A binder for the Mor transcription activator domain-containing protein from Clostridia faces a mixed chemical problem. The site offers leucine, isoleucine and phenylalanine side chains to cover, but charged groups and exposed loop backbone lie among them, and burying those without partners is costly.

Target sequence: MHKGGRMVKINLNDLVGAQRDIAEAIGIESYIKLCKIFGGDTVYIQKYSELLKIERNAEIKARYNGYNSSQLAREYDLSERYVRTICADSPDKQLSIFDNIE

The starting design is a helical minibinder of 83 residues: SRERDRRILEFLEEIKENIGNVPPNEFVILFLIVQVLLGGDPKKKEEGYQILFRAMKSDSPEAKEEFRKLIEELIEIAKRRLS

Backbone model:
């Protein structure tokens, strides 16, 4: 009696082109989940450079103390004006996403 | 699509049940969900992404709590779309 049947019926050899490339990058199981959730739809994939920028700006905001924008500018190789811009639009501790629960 | 929003809701409910044990490669799906549900508001999308980044990098109670709140908000948005 054989037990432990798995429902993994798709492997990398079943995929070609960009679909195979994505499955290789994130793993076949995660690729199958993408297909189950988003299959047949158009979804924008964010540029990696934009993700890095968002992550960097989050680090800058978390480290900002009101007085250290020059130090942060040097550490991240940015202008101090840009660092001040990043920090000016999030002055409180509560995120705006939670303020628009309608 | 309605089917997409239903599948998103199912995934988010599973994440909610396992907040402390989200595999790292599952965060790619969460980034796409943030794009789908919050992409119409660039500021909210950026904040959602930042919460995901912090949750990936930190085990602190604060990072986990804001991650939980993000998941709960995304669930409510998906439910509203389905109603």
């Amino acid at each position: 009696m054989h037990k432990g049947g798995r429902m993994v019926k798709i492997n990398l050899n079943d995929l070609v082109g960009a679909q195979r490339d994505i499955a290789e990058a994130i793993g076949i199981e995660s690729y199958i989940k993408l297909c189950k959730i988003f299959g047949g739809d158009t979804v924008y994939i964010q540029k990696y450079s934009e993700l890095l920028k968002i992550e960097r700006n989050a680090e800058i905001k978390a480290r900002y103390n009101g007085y250290n924008s020059s130090q942060l500018a040097r550490e991240y190789d940015l202008s101090e004006r840009y660092v001040r811009t990043i920090c000016a639009d999030s002055p409180d501790k509560q995120l705006s996403i939670f303020d628009n629960i309608e | 699509s309605r089917e997409r929003d239903r599948r998103i809701l199912e995934f988010l409910e599973e994440i909610k049940e396992n907040i402390g044990n989200v595999p790292p490669n599952e965060f790619v799906i969460l980034f796409l969900i943030v794009q789908v549900l919050l992409g119409g508001d660039p500021k909210k999308k950026e904040e959602g992404y930042q919460i995901l980044f912090r949750a990936m990098k930190s085990d602190s109670p604060e990072a986990k709590e804001e991650f939980r709140k993000l998941i709960e908000e995304l669930i409510e948005i998906a439910k509203r779309r389905l109603s």

Its first two helices meet the target around Lys33, Ile37 and Phe38. The third runs past the target's Leu51 and Ile54 and, with the fourth, reaches the target loop carrying Leu95 to Phe98. All structures and binding effects here are computed, and none is measured.

## Round 1: position 47

The first mutation puts leucine in place of Glu47 in binder helix 3. The glutamate rests against the target's Leu95 and Ser96, hydrogen bonding to Ser96 and to the backbone of Ser96 and Ile97. The change is predicted to be neutral, and the starting sequence remains the working design. Leucine gives up those bonds but touches Ile97, while binder Gln50 gains a hydrogen bond to target Lys61, so gains may offset losses.

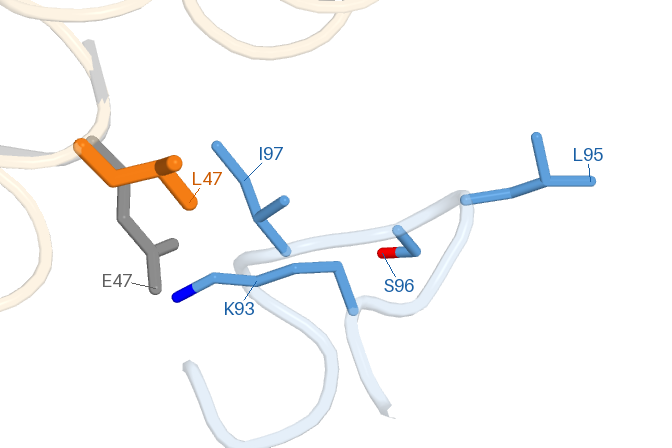
Leucine (orange) in place of Glu47 (gray), with target Lys93, Leu95, Ser96 and Ile97 in blue. Here and below, any dashes link polar atoms that lie close in one sampled model; only those that persist from model to model count as bonds in the text.

## Round 2: position 53

Tyrosine goes in place of Phe53, a helix 3 residue lying against the target's Leu51 and Glu55. This is expected to hurt, so phenylalanine stays. The modelled complex is too uncertain for contacts to be read. One possibility is that the added hydroxyl is poorly accommodated beside Leu51.

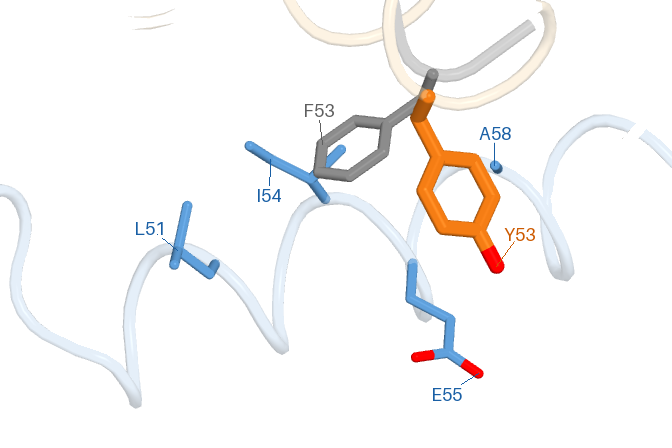
Tyrosine in place of Phe53, with target Leu51, Ile54, Glu55 and Ala58.

## Round 3: positions 1 and 26

Arginine in place of Ser1 comes with alanine in place of Glu26. The terminal serine hydrogen bonds to target Asp41, and the helix 2 glutamate forms a salt bridge with target Lys33. The pair is predicted to be deleterious and is dropped. No reliable placement of the binder emerges. Losing the salt bridge is a plausible cause, but the two effects cannot be separated.

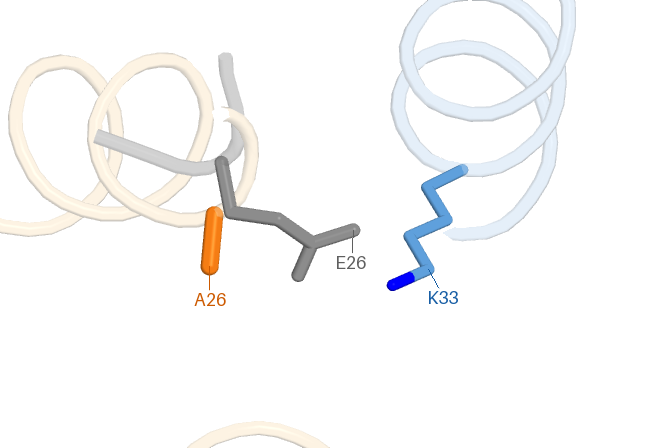
Alanine in place of Glu26, with target Lys33.

## Round 4: position 4

In binder helix 1, Arg4 leans on the target's Phe38 and pairs with its Asp41. Histidine in place of Arg4 is expected to hurt, and arginine is retained. Histidine hydrogen bonds to Asp41 and the backbone of target Gly39, but loses both the salt bridge and Phe38. A short, mostly uncharged ring probably cannot match arginine's combination of reach and charge.

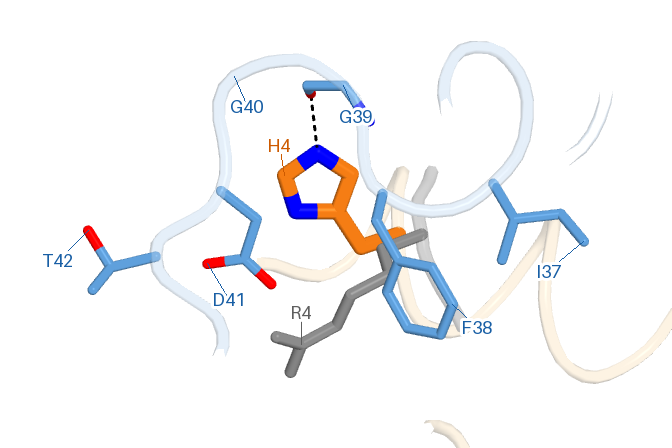
Histidine in place of Arg4, with the target stretch from Ile37 to Thr42.

## Round 5: position 32

This round tries isoleucine in place of Leu32, which projects from helix 2 toward the target's Phe38, Val43 and Ile45. Little difference is predicted, and leucine stays. Isoleucine reaches the same residues, suggesting that this nonpolar patch accepts either branching pattern.

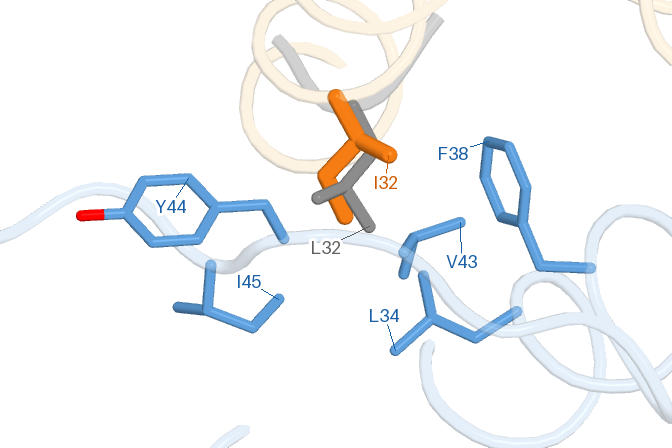
Isoleucine in place of Leu32, with target Leu34, Phe38, Val43, Tyr44 and Ile45.

## Round 6: positions 44 and 53

Helix 3 receives glutamate in place of Lys44, which touches target Ile97, and tyrosine in place of Phe53, which touches target Leu51 and Glu55. Together they are predicted to be deleterious, and neither is kept. The binder's position is again uncertain. Tyrosine alone behaves this way in round 2, so it may suffice as an explanation, leaving the glutamate's effect unknown.

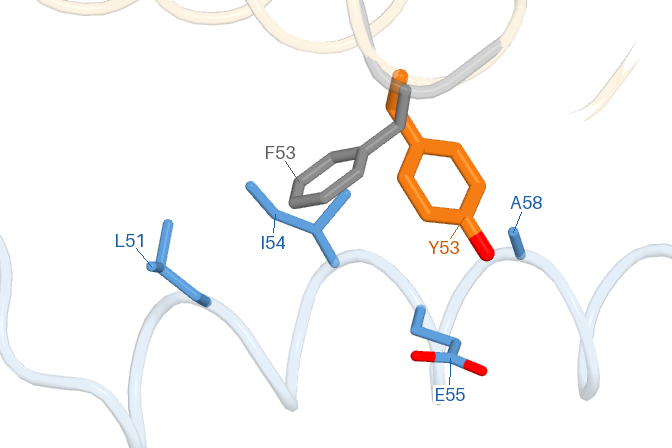
Tyrosine in place of Phe53, near the target's Leu51, Ile54, Glu55 and Ala58.

## Round 7: positions 26 and 73

Aspartate goes in place of Glu26, the partner of target Lys33, and asparagine in place of Glu73, which meets target Ile97 from helix 4. The combination is expected to help and becomes the working design.

Asp26 keeps the salt bridge and adds a hydrogen bond to target Ser30. Asn73 lies against the target's Ile97 and Phe98 and bonds to their backbone. The shorter acid may fit better, and an amide can donate hydrogen bonds where a carboxylate cannot, but neither mutation can be credited alone.

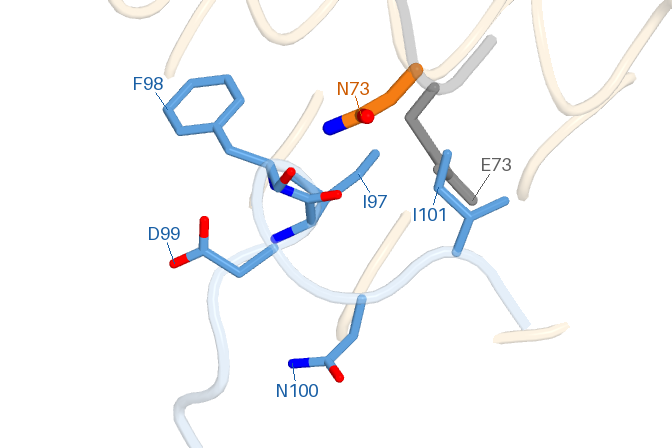
Asparagine in place of Glu73, with the target stretch from Ile97 to Ile101.

## Round 8: position 25

Next comes glycine in place of Asn25 in helix 2. In the working design, the asparagine touches target Ile26 and hydrogen bonds to its backbone. Removing the side chain is predicted to be beneficial, and the mutation is carried forward.

Glycine only grazes the target's Ile26 and Ser30. However, the backbone of binder Asp26 now bonds to Ser30, and binder Arg4 and Phe11 reach target Ile37 and Lys33, respectively. Some packing on target Tyr44 and Ile97 is lost. The freed space likely lets the first two helices settle more favorably.

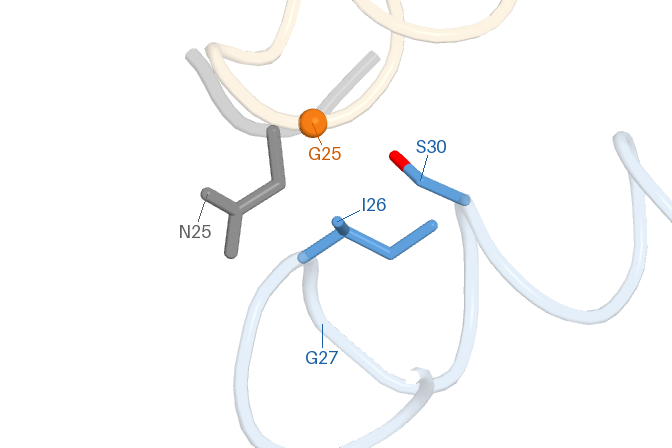
Glycine in place of Asn25, with target Ile26, Gly27 and Ser30.

## Round 9: position 77

Methionine is tried in place of Ile77, a helix 4 residue with no consistent target contact. The predicted effect is neutral, leaving the working design unchanged. Methionine finds no lasting partner either, which probably explains the indifference.

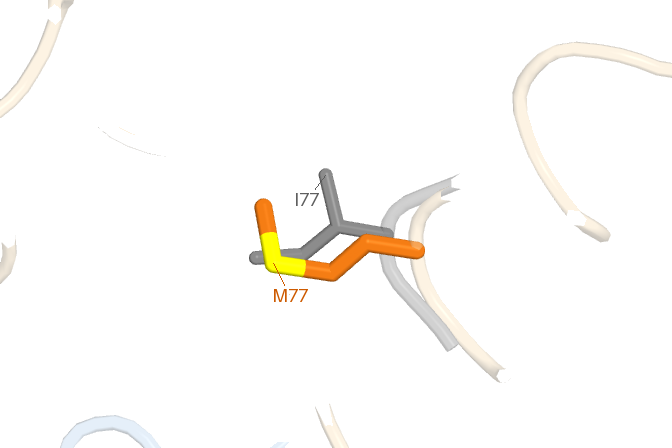
Methionine in place of Ile77, with no target residue near enough to be drawn.

## Round 10: position 25

Glutamate goes in place of Gly25, which just brushes the target's Ile26 and Ser30. The mutation is expected to hurt and is set aside. The new carboxylate sits near target Glu29, and the contacts gained in round 8 disappear, although helix 1 picks up others at target Phe38 and Asp41. Charge repulsion and added bulk may both contribute.

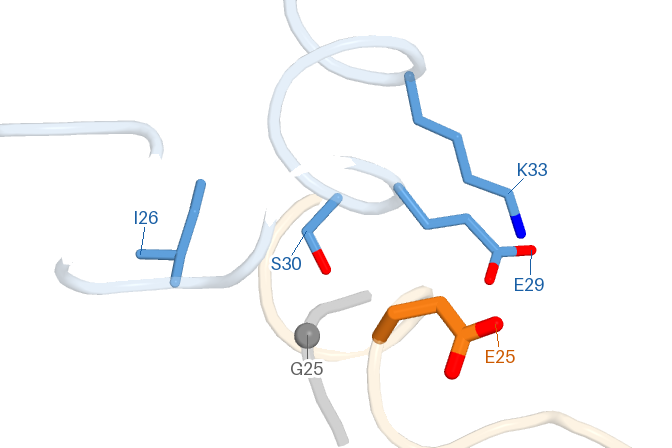
Glutamate in place of Gly25, with target Ile26, Glu29, Ser30 and Lys33.

## Round 11: position 7

Glutamate in place of Arg7 reverses a charge in helix 1, where the arginine lies along target Ile37. No appreciable change is expected, and arginine remains. Glutamate touches Ile37 too, so this contact seems to depend more on the side chain's carbon stem than on its charged tip.

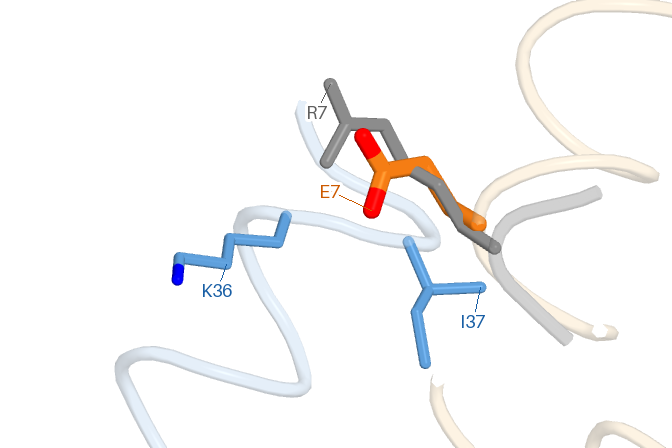
Glutamate in place of Arg7, with target Lys36 and Ile37.

## Round 12: position 45

The mutation is tyrosine in place of Lys45, a helix 3 residue that scarcely reaches target Gln46. Predicted to be beneficial, it joins the working design. Tyrosine hydrogen bonds to Gln46, while binder Gln35 gains a bond to the backbone of target Tyr44 and binder Asn73 meets target Ile101. The rigid ring may hold a polar group where flexible lysine seldom stays.

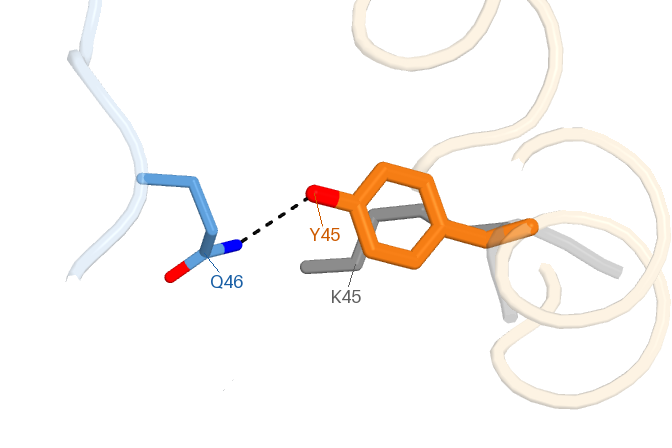
Tyrosine in place of Lys45, with target Gln46.

## Round 13: positions 49 and 50

Helix 3 takes glutamine in place of Tyr49 and glutamate in place of Gln50. The tyrosine covers the target's Leu51 and Ile54. Gln50 rests on target Ile54 and Ala58, hydrogen bonding to the Ile54 backbone and to target Lys61. This pair is expected to hurt and is not adopted.

Gln49 keeps Ile54 but leaves Leu51, and it bonds to target Gln46 as binder Tyr45 loses that partner. Glu50 forms a salt bridge with Lys61 but lets go of Ile54. Reduced nonpolar cover, competition for Gln46 and the missing backbone bond are all possible causes.

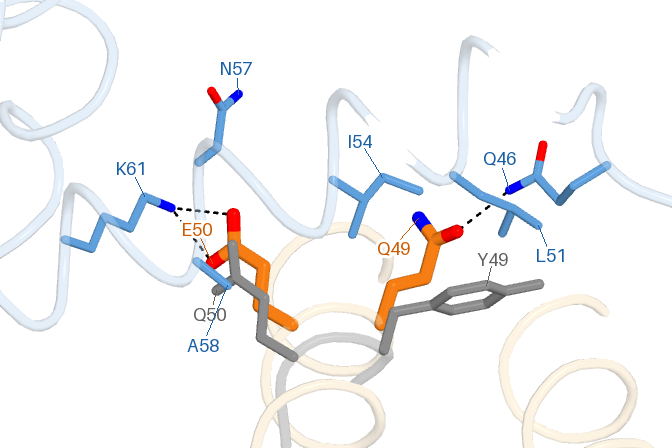
Glutamine in place of Tyr49 and glutamate in place of Gln50, with target Gln46, Leu51, Ile54, Ala58 and Lys61.

## Round 14: position 25

Serine in place of Gly25 adds a small, uncharged side chain where glycine skims target Ile26 and Ser30. The result is predicted to be deleterious, so glycine stays. Serine contacts the target's Glu29 and Ser30 and hydrogen bonds to its Lys33. Meanwhile, binder Phe11 loses Lys33, and binder Arg4 loses both target Ile37 and the salt bridge with Asp41. Since asparagine, glutamate and serine all trail glycine, bulk is a likelier common cause than charge.

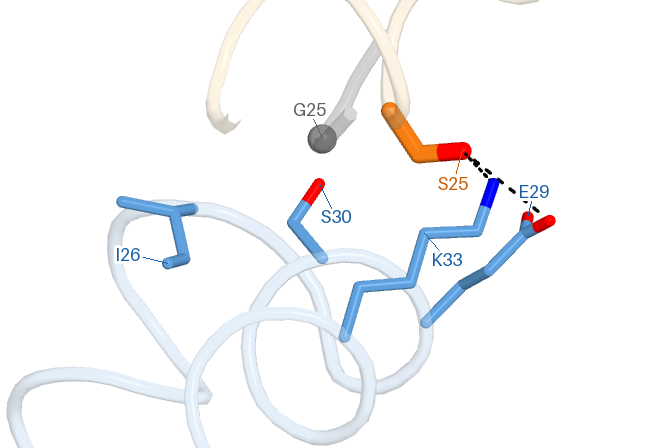
Serine in place of Gly25, with target Ile26, Glu29, Ser30 and Lys33.

## Round 15: position 50

Glutamate in place of Gln50 now comes alone, replacing the amide that bonds to target Lys61 and the Ile54 backbone. It is expected to hurt and is discarded. A salt bridge to Lys61 forms, but the backbone bond and the packing against target Ile54 and Ala58 are gone, as is binder Glu46's bond to target Asn57. The charge pair apparently cannot make up for glutamine's hydrogen bond donor and fit. This could account for round 13 without settling the role of Tyr49.

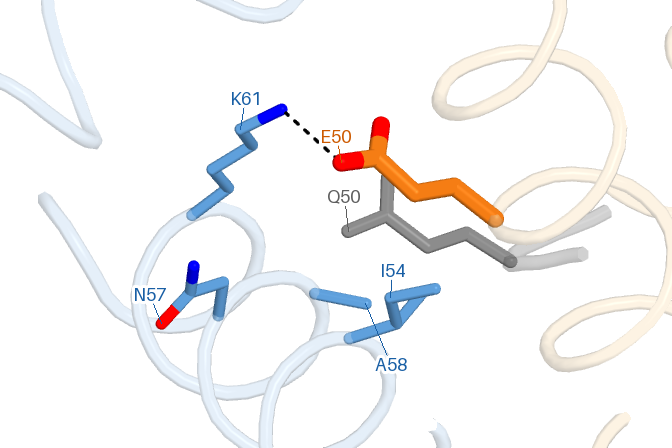
Glutamate in place of Gln50, with target Ile54, Asn57, Ala58 and Lys61.

## Round 16: position 77

Methionine returns in place of Ile77, which in the current working design touches target Ile101. The exchange is predicted to be neutral, and isoleucine is retained. Methionine makes the same contact, so either nonpolar side chain appears adequate.

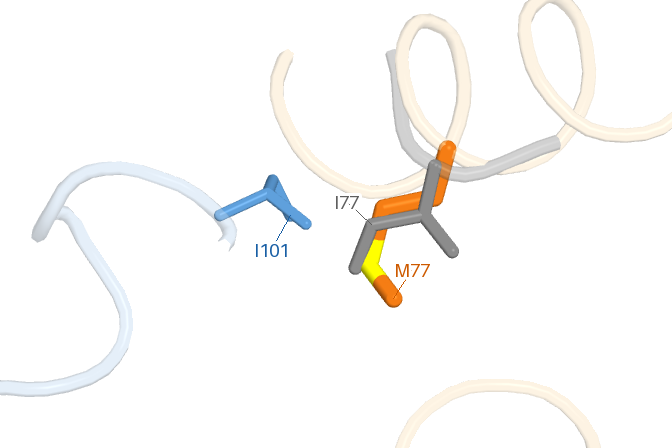
Methionine in place of Ile77, with target Ile101.

## The resulting design

The best design is the one from round 12, carrying Gly25, Asp26, Tyr45 and Asn73. It is predicted to be far better than the start, and its interface is modelled with confidence.

Final sequence: SRERDRRILEFLEEIKENIGNVPPGDFVILFLIVQVLLGGDPKKYEEGYQILFRAMKSDSPEAKEEFRKLIENLIEIAKRRLS

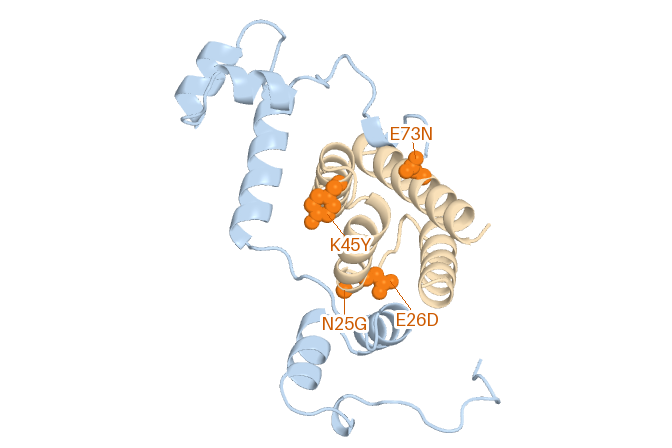
The whole final complex, with the target pale blue, the binder pale orange and the side chains that differ from the start as orange spheres.

The predictions favor a binder that covers the target's nonpolar patches: Phe11 on target Ile37, Leu32 on target Phe38 and Val43, and Tyr49 and Phe53 on target Leu51 and Ile54. There is some latitude, with isoleucine tolerated at binder position 32, glutamate at 7, leucine at 47 and methionine at 77.

Around those patches, they favor closely matched polar groups: arginine at 4 for target Asp41, tyrosine at 45 for target Gln46, and glutamine at 50 for target Lys61 and the Ile54 backbone. Aspartate at 26 and asparagine at 73 are favored as a pair, the first facing target Ser30 and Lys33 and the second the backbone of target Ile97. At position 25, glycine fares best of the residues tried.

They disfavor adding a side chain at 25, replacing the arginine at 4 with histidine, turning the amide at 50 into an acid, and adding a hydroxyl to the ring at 53. In these models, a new hydrogen bond or salt bridge can be a poor trade when it displaces existing contacts.